# Mutating a minibinder against SAR1A

The target is the GTP-binding protein SAR1A from Mesangiospermae.

Target sequence: MFTNTTCERFYYLVDAVVYLVDAADKERFAESKKELDGLLSDDSLANVPFLVLGNKIDIPIAASEEELRYYLGLSNFTTGKGNVNLSDSNVRPLEVFMCSIVRKMGYGEGFKWMSQYIK

Starting binder sequence: KYTYIEFIVRLKDEDKTEYVPFDVLIDKDGNFEIEPSDGSEDFEAYFEKLKEKNPDFFDFLEDAMKFFSQ

The predicted pose of the binder on its target:
């Protein structure tokens, strides 16, 4: 039995966020940016690493990584895909990786990058 | 100990596509459970419907969790 309790929001327990965007659905990018901005402005997630996955790159008209970064307002907001130590900064890890879930490609690199900031 | 990963994704629903947040709990052995982010009482029925409509996403989720099994 589930209850409607005070535990409806668990962001302060969250170790990482994975935000998936359909890169072939450019008409929804503004909506995707609005929702992402809401998450990024939430104080309970201020130090939580964010992995943004641009999915469906198997579709020829899908946005490039650069286009997705631009439309989501992330062009100057990402922290680097290498091994970057951010422990003494007030900067949450955040990056964009392109992938195809149906082709099983691209997301593994993103998860590997994100795992360096968990635990 | 569990690792809590919040997935936010636009999945197919009955008549439209919506953002659906959910939490993934990963234990030290790589086993995982999926829970509603908001504690919804109807999550299990809704979740099974989402699995039927989005099988490739849920396959992806199983693959993804292997990266956190160490």
């Amino acid at each position: 039995m589930f209850t409607n309790t005070t535990c409806e929001r668990f962001y302060y327990l969250v170790d990482a966020v994975v935000y998936l965007v359909d890169a072939a659905d450019k008409e929804r990018f503004a909506e995707s940016k609005k929702e992402l901005d809401g998450l990024l402005s939430d104080d309970s997630l201020a130090n939580v690493p964010f992995l943004v996955l641009g999915n469906k790159i198997d579709i020829p008209i899908a946005a490039s990584e650069e286009e997705l970064r631009y439309y989501l307002g992330l062009s100057n907001f990402t922290t680097g895909k290498g091994n970057v130590n951010l422990s003494d900064s007030n900067v949450r890890p955040l990056e964009v990786f392109m992938c195809s879930i149906v082709r099983k490609m691209g997301y593994g690199e993103g998860f590997k990058w994100m795992s360096q900031y968990i635990k | 100990k569990y690792t809590y990963i919040e997935f936010i994704v636009r999945l197919k629903d009955e008549d439209k596509t919506e953002y659906v947040p959910f939490d993934v709990l990963i234990d030290k052995d790589g086993n995982f459970e999926i829970e509603p982010s908001d504690g919804s009482e109807d999550f299990e029925a809704y979740f099974e419907k989402l699995k039927e409509k989005n099988p490739d996403f849920f396959d992806f989720l199983e693959d993804a969790m292997k990266f956190f099994s160490q």

Every structure here, and every gain, loss or tie, is a computed estimate rather than a measurement.

## Y to R at position 4 and I to L at position 8

With these two mutations in the binder's first strand, the mutant is superior by the score to the starting design. Binder R4 keeps the old tyrosine's hydrogen bonds to target D15, loses the one to A16, and lies against Y12 and V14 instead of L13 and V14. Binder L8, like isoleucine, touches target Y19 and L39 and pairs its backbone with V18 and L20. Neither mutation can be credited alone. Both are carried forward in the reference, the best design so far, on which each new mutant is built and against which it is judged.

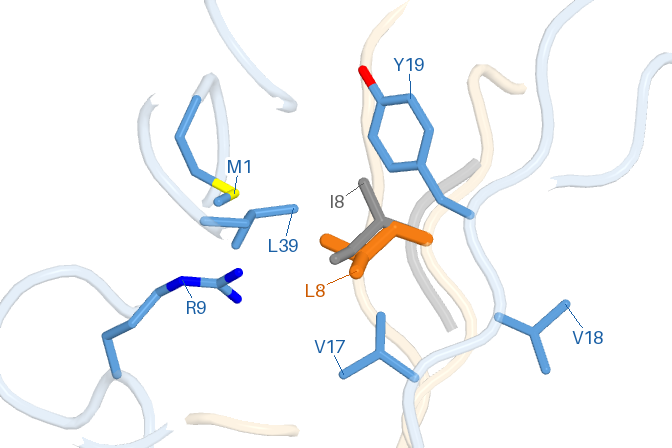
I to L at binder position 8, with the old side chain gray, the new one orange, and target residues including V18, Y19 and L39 blue. Here and below, any dashes link polar atoms that lie close in one sampled model; the discussion ignores those that don't recur across predictions.

## S to A at position 37

Alanine in this binder loop leaves the score essentially unchanged. The serine has no lasting contact with the target, and alanine only grazes target R9, so there is probably little to gain or lose. The reference stays.

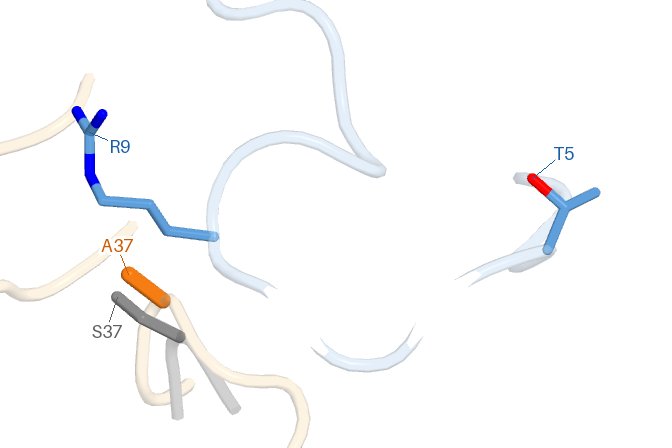
S to A at position 37, with target T5 and R9.

## S to F at position 37

Phenylalanine at the same site is far inferior by the score. The ring rests against target R9, but the pose shifts: binder I5 loses target M114, and binder Y19 loses its hydrogen bond and packing with target Y19. Since alanine is tolerated, bulk is the likely problem. A new contact can come at the expense of others, and serine remains.

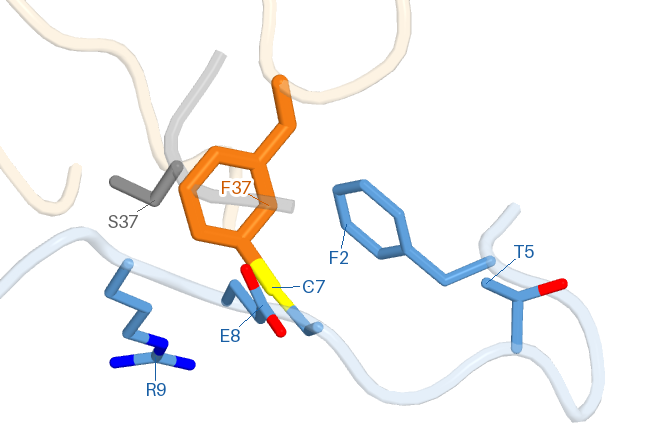
S to F at position 37, with target residues including F2, T5 and R9.

## F to L at position 7

By the score, leucine at this first-strand position is far inferior, and it is dropped. In the reference, binder F7 touches both target V18, on a strand, and F111, on a helix. The mutant cannot be placed reliably on the target. Leucine is also hydrophobic, but may lack the reach and flat face needed to fill this space.

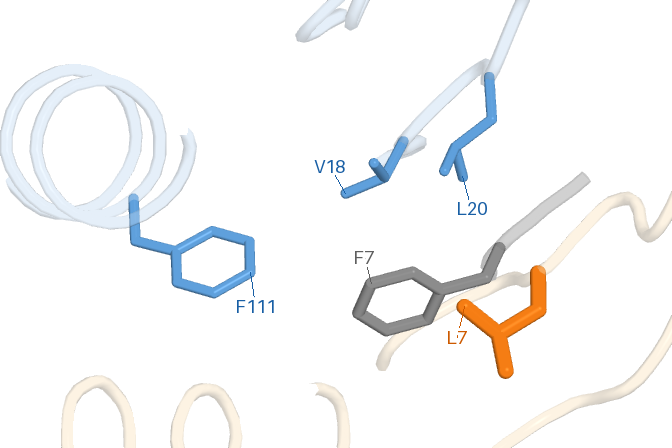
F to L at position 7, laid onto the reference pose, with target V18, L20 and F111.

## L to I at position 8 and A to V at position 64

This pair ties with the reference by the score, and neither mutation is kept. Isoleucine makes the same contacts as leucine, and valine, in the binder's second helix, meets target F111 as alanine does. Elsewhere, binder T3 gains target I118, while binder I5 and F68 give up some packing. Both mutations appear tolerable, although opposing effects could cancel.

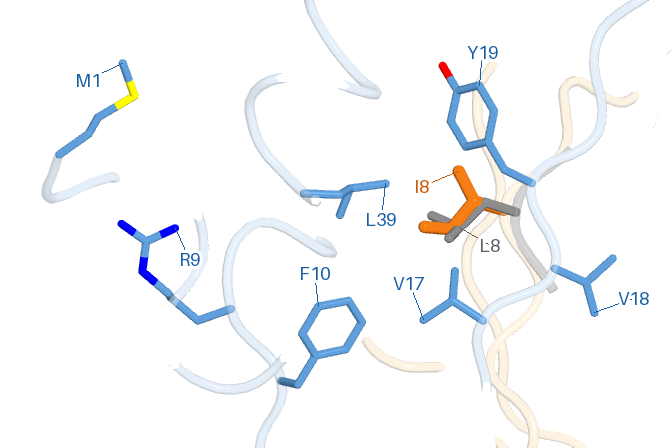
L to I at position 8, with target residues including V18, Y19 and L39.

## A to L at position 64

Leucine here makes a mutant that is inferior by the score. It still touches target F111, but binder F60 loses target L20 and binder I5 loses M114. The longer side chain may hold the helix away from the surface, which would explain why valine seems to fit more easily. Alanine stays.

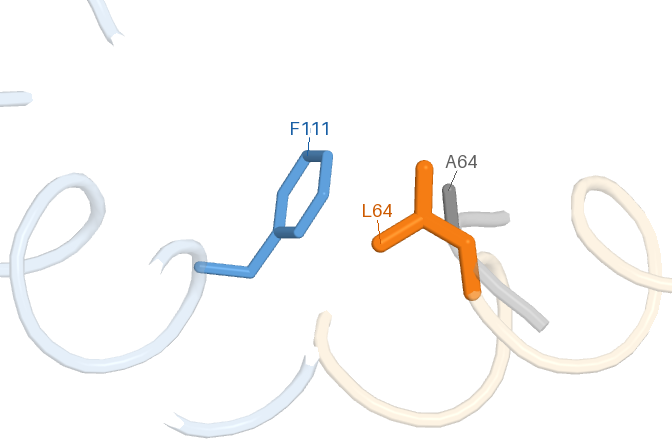
A to L at position 64, with target F111.

## L to A at position 8

Shortening this first-strand side chain proves superior by the score. Alanine gives up target L39 but retains Y19 and the backbone hydrogen bonds to V18 and L20, which join binder and target strands edge to edge. The pose shifts, with binder T17 gaining a hydrogen bond to target R28 and binder Y19 parting from target Y19. A smaller side chain may let the strands settle together more comfortably. This mutant becomes the reference.

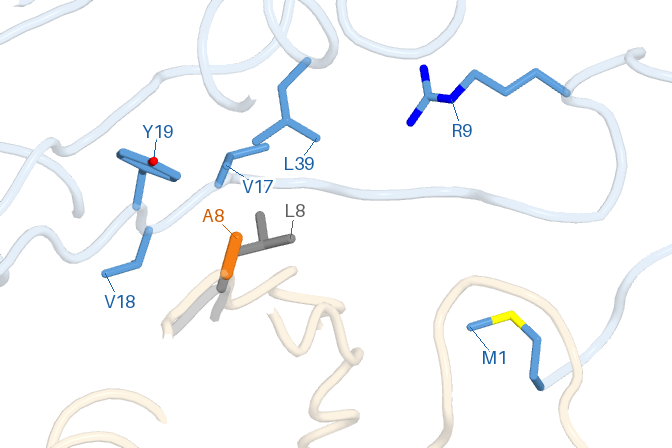
L to A at position 8, with target residues including V18, Y19 and L39.

## V to F at position 9

The score rates phenylalanine at the next strand position far inferior. Both side chains lie against target L20, so the contacts do not explain the drop. The ring may be too large for a spot that suits valine, whose branched shape also favors strands. Valine is retained.

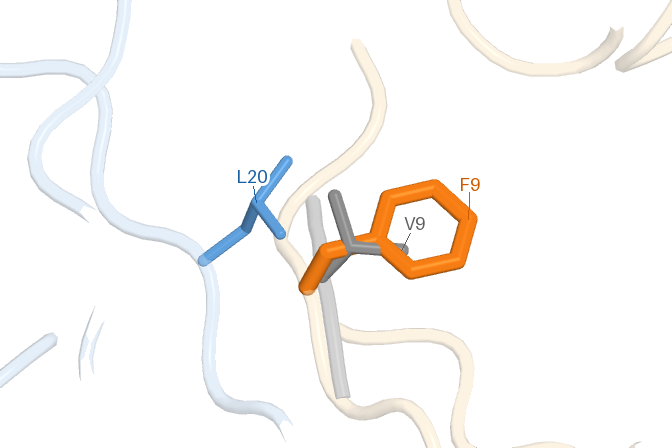
V to F at position 9, with target L20.

## R to V at position 10

Replacing this first-strand arginine with valine is far inferior by the score. Binder R10 forms salt bridges with target E31 and E35 and lies along R28, despite their like charges. The mutant has no dependable predicted placement. Short, uncharged valine cannot pair with either glutamate, which suggests that the salt bridges help anchor the binder. The reference keeps R10.

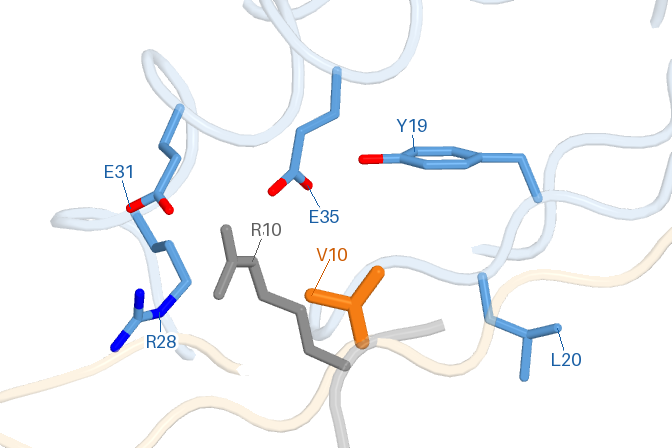
R to V at position 10, laid onto the reference pose, with target residues including R28, E31 and E35.

## I to K at position 5 and E to R at position 6

Together, these first-strand mutations are far inferior by the score, and both are discarded. The binder adopts a different pose. Binder K5 hydrogen-bonds to the backbone of target I118, replacing isoleucine's hydrophobic contact with M114. Binder R6 pairs with target D15 and touches L13 and V14, whereas E6 pairs with A16 and V18. The strand seems to have slipped out of register, though either mutation could be responsible.

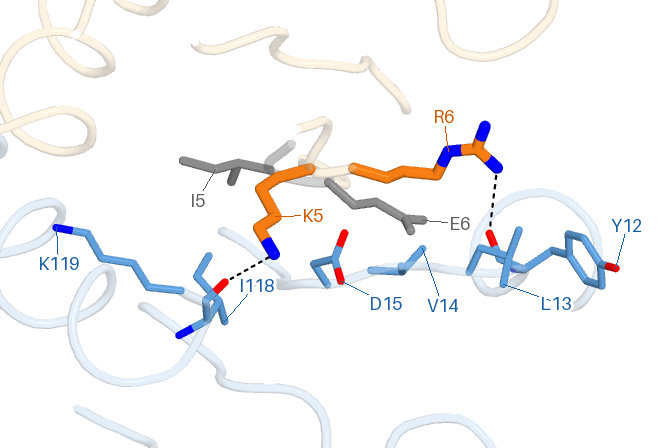
I to K at position 5 and E to R at position 6, with the reference binder laid onto the new pose and target residues including V14, D15 and I118.

## K to P at position 12 and S to A at position 37

This double mutant is inferior by the score and is set aside. Neither position holds a lasting target contact, before or after. Alanine at 37 was neutral in an earlier reference, so suspicion falls on proline, which lacks a backbone NH and may distort the binder's first strand.

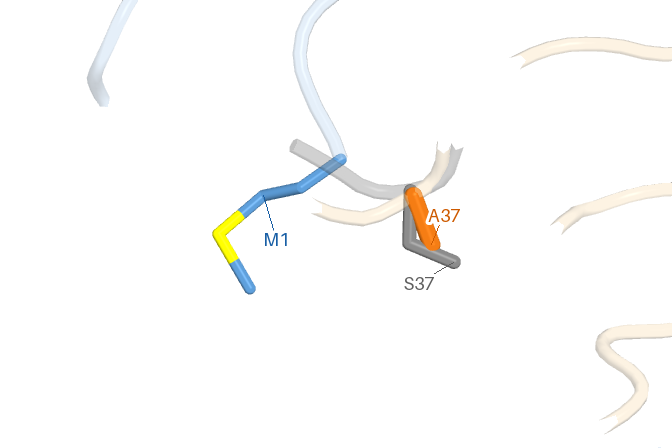
S to A at position 37, with target M1.

## F to I at position 60

Isoleucine in this second-helix position comes out far inferior by the score. Binder F60 fills a hydrophobic pocket made of target L20, L53, I101, Y107 and F111, and the mutant's position on the target is uncertain. A smaller, branched side chain probably cannot span the pocket as the ring does. Phenylalanine stays.

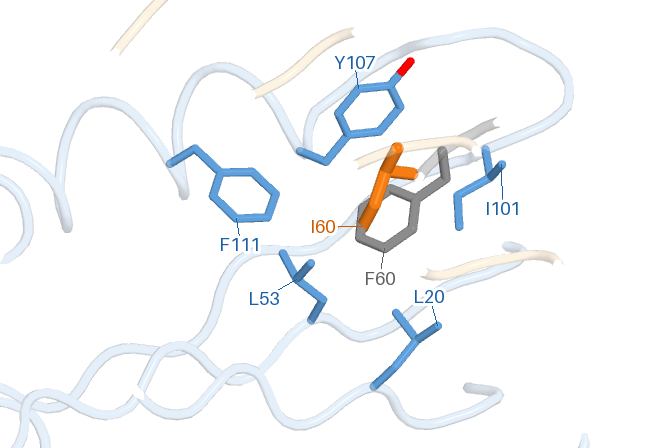
F to I at position 60, with target L20, L53, I101, Y107 and F111.

## A to L at position 8 and K to P at position 12

Combining these first-strand mutations is far inferior by the score, so neither is kept. Binder L8 regains target L39, and binder Y19 recovers its hydrogen bond to target Y19, while P12 remains away from the interface. Restored contacts do not ensure a better design. Leucine has already lost to alanine, and proline featured in another inferior mutant, so both may contribute.

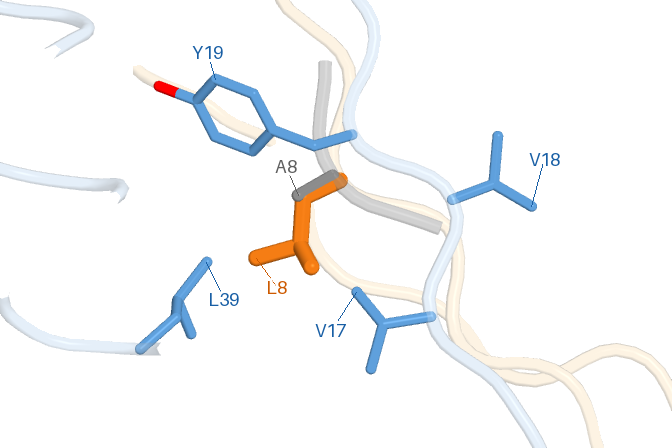
A to L at position 8, with target V17, V18, Y19 and L39.

## Y to L at position 2 and A to M at position 64

By the score, this pair is inferior to the reference, which stands. Binder position 2, in the first strand, only brushes target D15 with either side chain, and M64 meets target F111 as alanine does. The contacts reveal no cause. Crowding at 64 would fit the earlier leucine result, but the two mutations are not separated here.

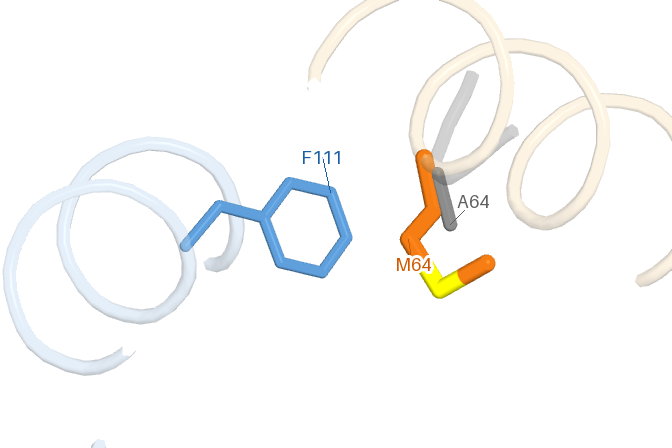
A to M at position 64, with target F111.

## E to R at position 35 and F to E at position 60

These two mutations yield a mutant far inferior by the score, and it is dropped. No trustworthy pose is predicted. Binder E35, in the third strand, has no regular target partner in the reference, whereas F60 occupies the hydrophobic pocket. Burying a charged glutamate there is the likelier cause, given that even isoleucine fares badly, though the arginine may also play a part.

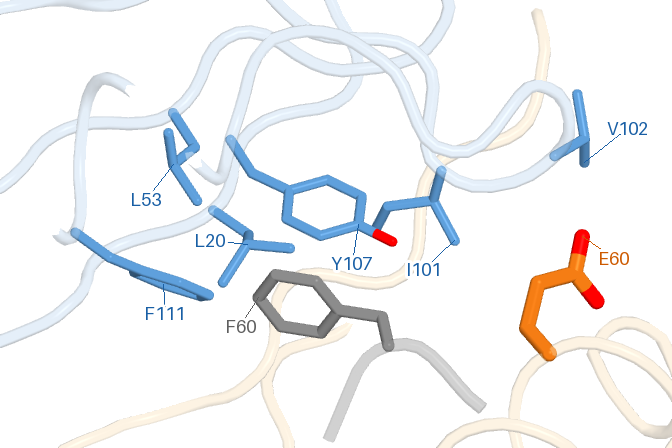
F to E at position 60, laid onto the reference pose, with target residues including L20, Y107 and F111.

## Y to M at position 19

Methionine in the binder's second strand is inferior by the score. It keeps the tyrosine's contact with target E35 and adds target Y19, but binder T17 loses its hydrogen bond to target R28. The rigid ring may hold this region in place better than a flexible chain can. Tyrosine is retained.

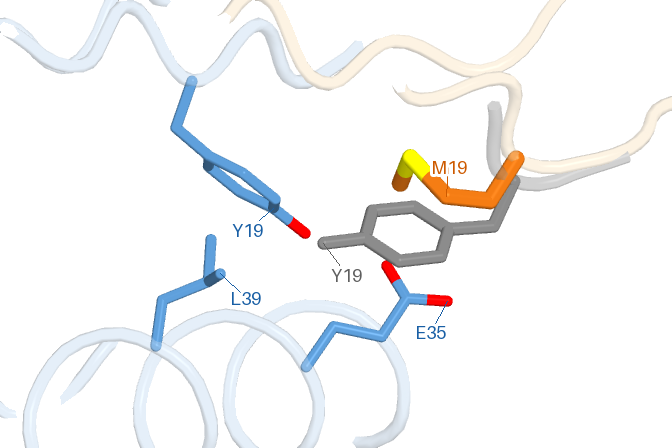
Y to M at position 19, with target Y19, E35 and L39.

## F to M at position 67

The score is about level when methionine takes this second-helix position. Binder F67 lies against target F111, K112 and S115, while M67 meets Y107 and G108. Binder F7 and M65 pick up contact with target F111, perhaps compensating for the missing ring. The reference is unchanged.

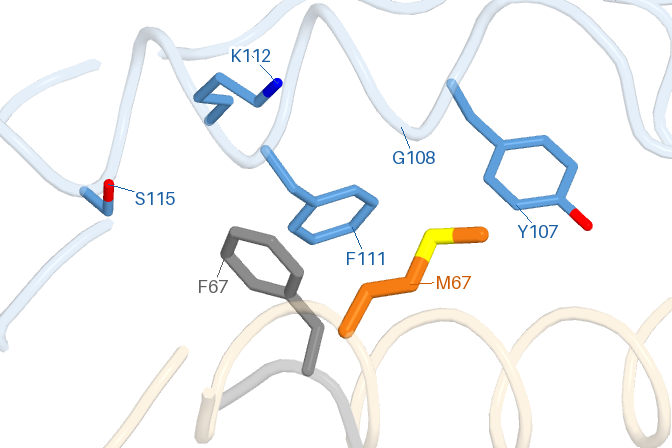
F to M at position 67, with target Y107, G108, F111, K112 and S115.

## F to L at position 67

Leucine at the same site is neither superior nor inferior by the score. It only skims target Y107 and G108, and again binder F7 and M65 reach target F111. Phenylalanine stays, but its ring appears dispensable here, possibly because other residues can cover the same surface.

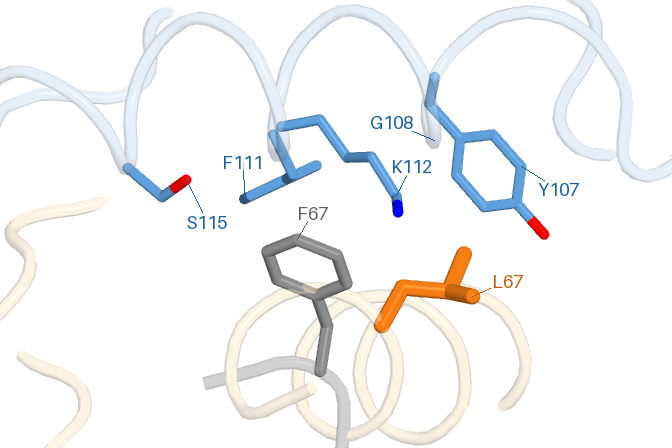
F to L at position 67, with target Y107, G108, F111, K112 and S115.

## F to L at position 57

This second-helix mutation is inferior by the score and is not kept. Binder F57 rests against target L20, whereas leucine makes only glancing contact with L20 and I101. Binder F60 also loses L20, suggesting that the ring at 57 supports its neighbor's fit as well as making a contact of its own.

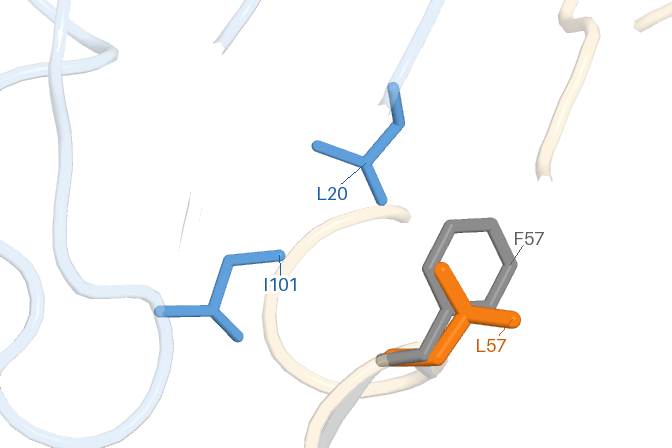
F to L at position 57, with target L20 and I101.

## The resulting design

The best design overall carries Y to R at position 4 and I to A at position 8. It is superior by the score to the start, and its interface is predicted with confidence.

Final binder sequence: KYTRIEFAVRLKDEDKTEYVPFDVLIDKDGNFEIEPSDGSEDFEAYFEKLKEKNPDFFDFLEDAMKFFSQ

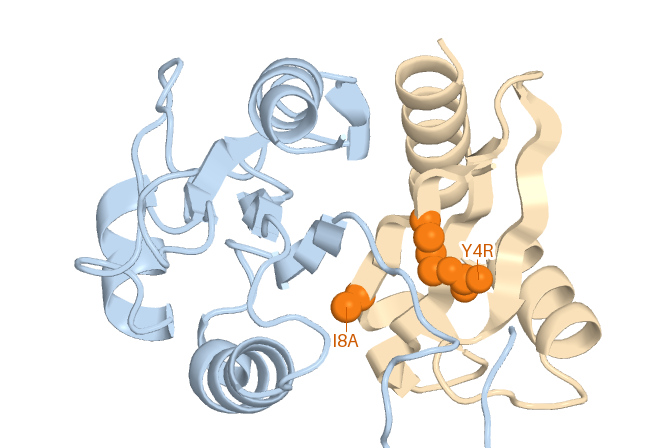
The whole final complex, with the target pale blue, the binder pale orange, and the side chains that differ from the start shown as orange spheres.

## What SAR1A wants from a binder

The predictions favor a binder strand whose backbone, at positions 4, 6 and 8, pairs with target D15, A16, V18 and L20. Along it, they prefer phenylalanine at 7, a small alanine at 8, valine over phenylalanine at 9, and arginine at 10 to reach target E31 and E35. Arginine at 4 is compatible, though its own contribution is untested. On the neighboring binder strand, tyrosine at 19 is preferred to methionine.

In the binder's second helix, the predictions favor phenylalanine at 60 for the pocket of target L20, L53, I101, Y107 and F111, another at 57 against L20, and a small residue at 64 facing F111. Position 67 accepts phenylalanine, methionine or leucine.

They disfavor shrinking the rings at binder positions 7, 57 and 60, removing R10, and adding much bulk at 9, 37 or 64. Proline at 12, charge at 60, and the basic pair at 5 and 6 also look best avoided, although that evidence comes only from double mutants.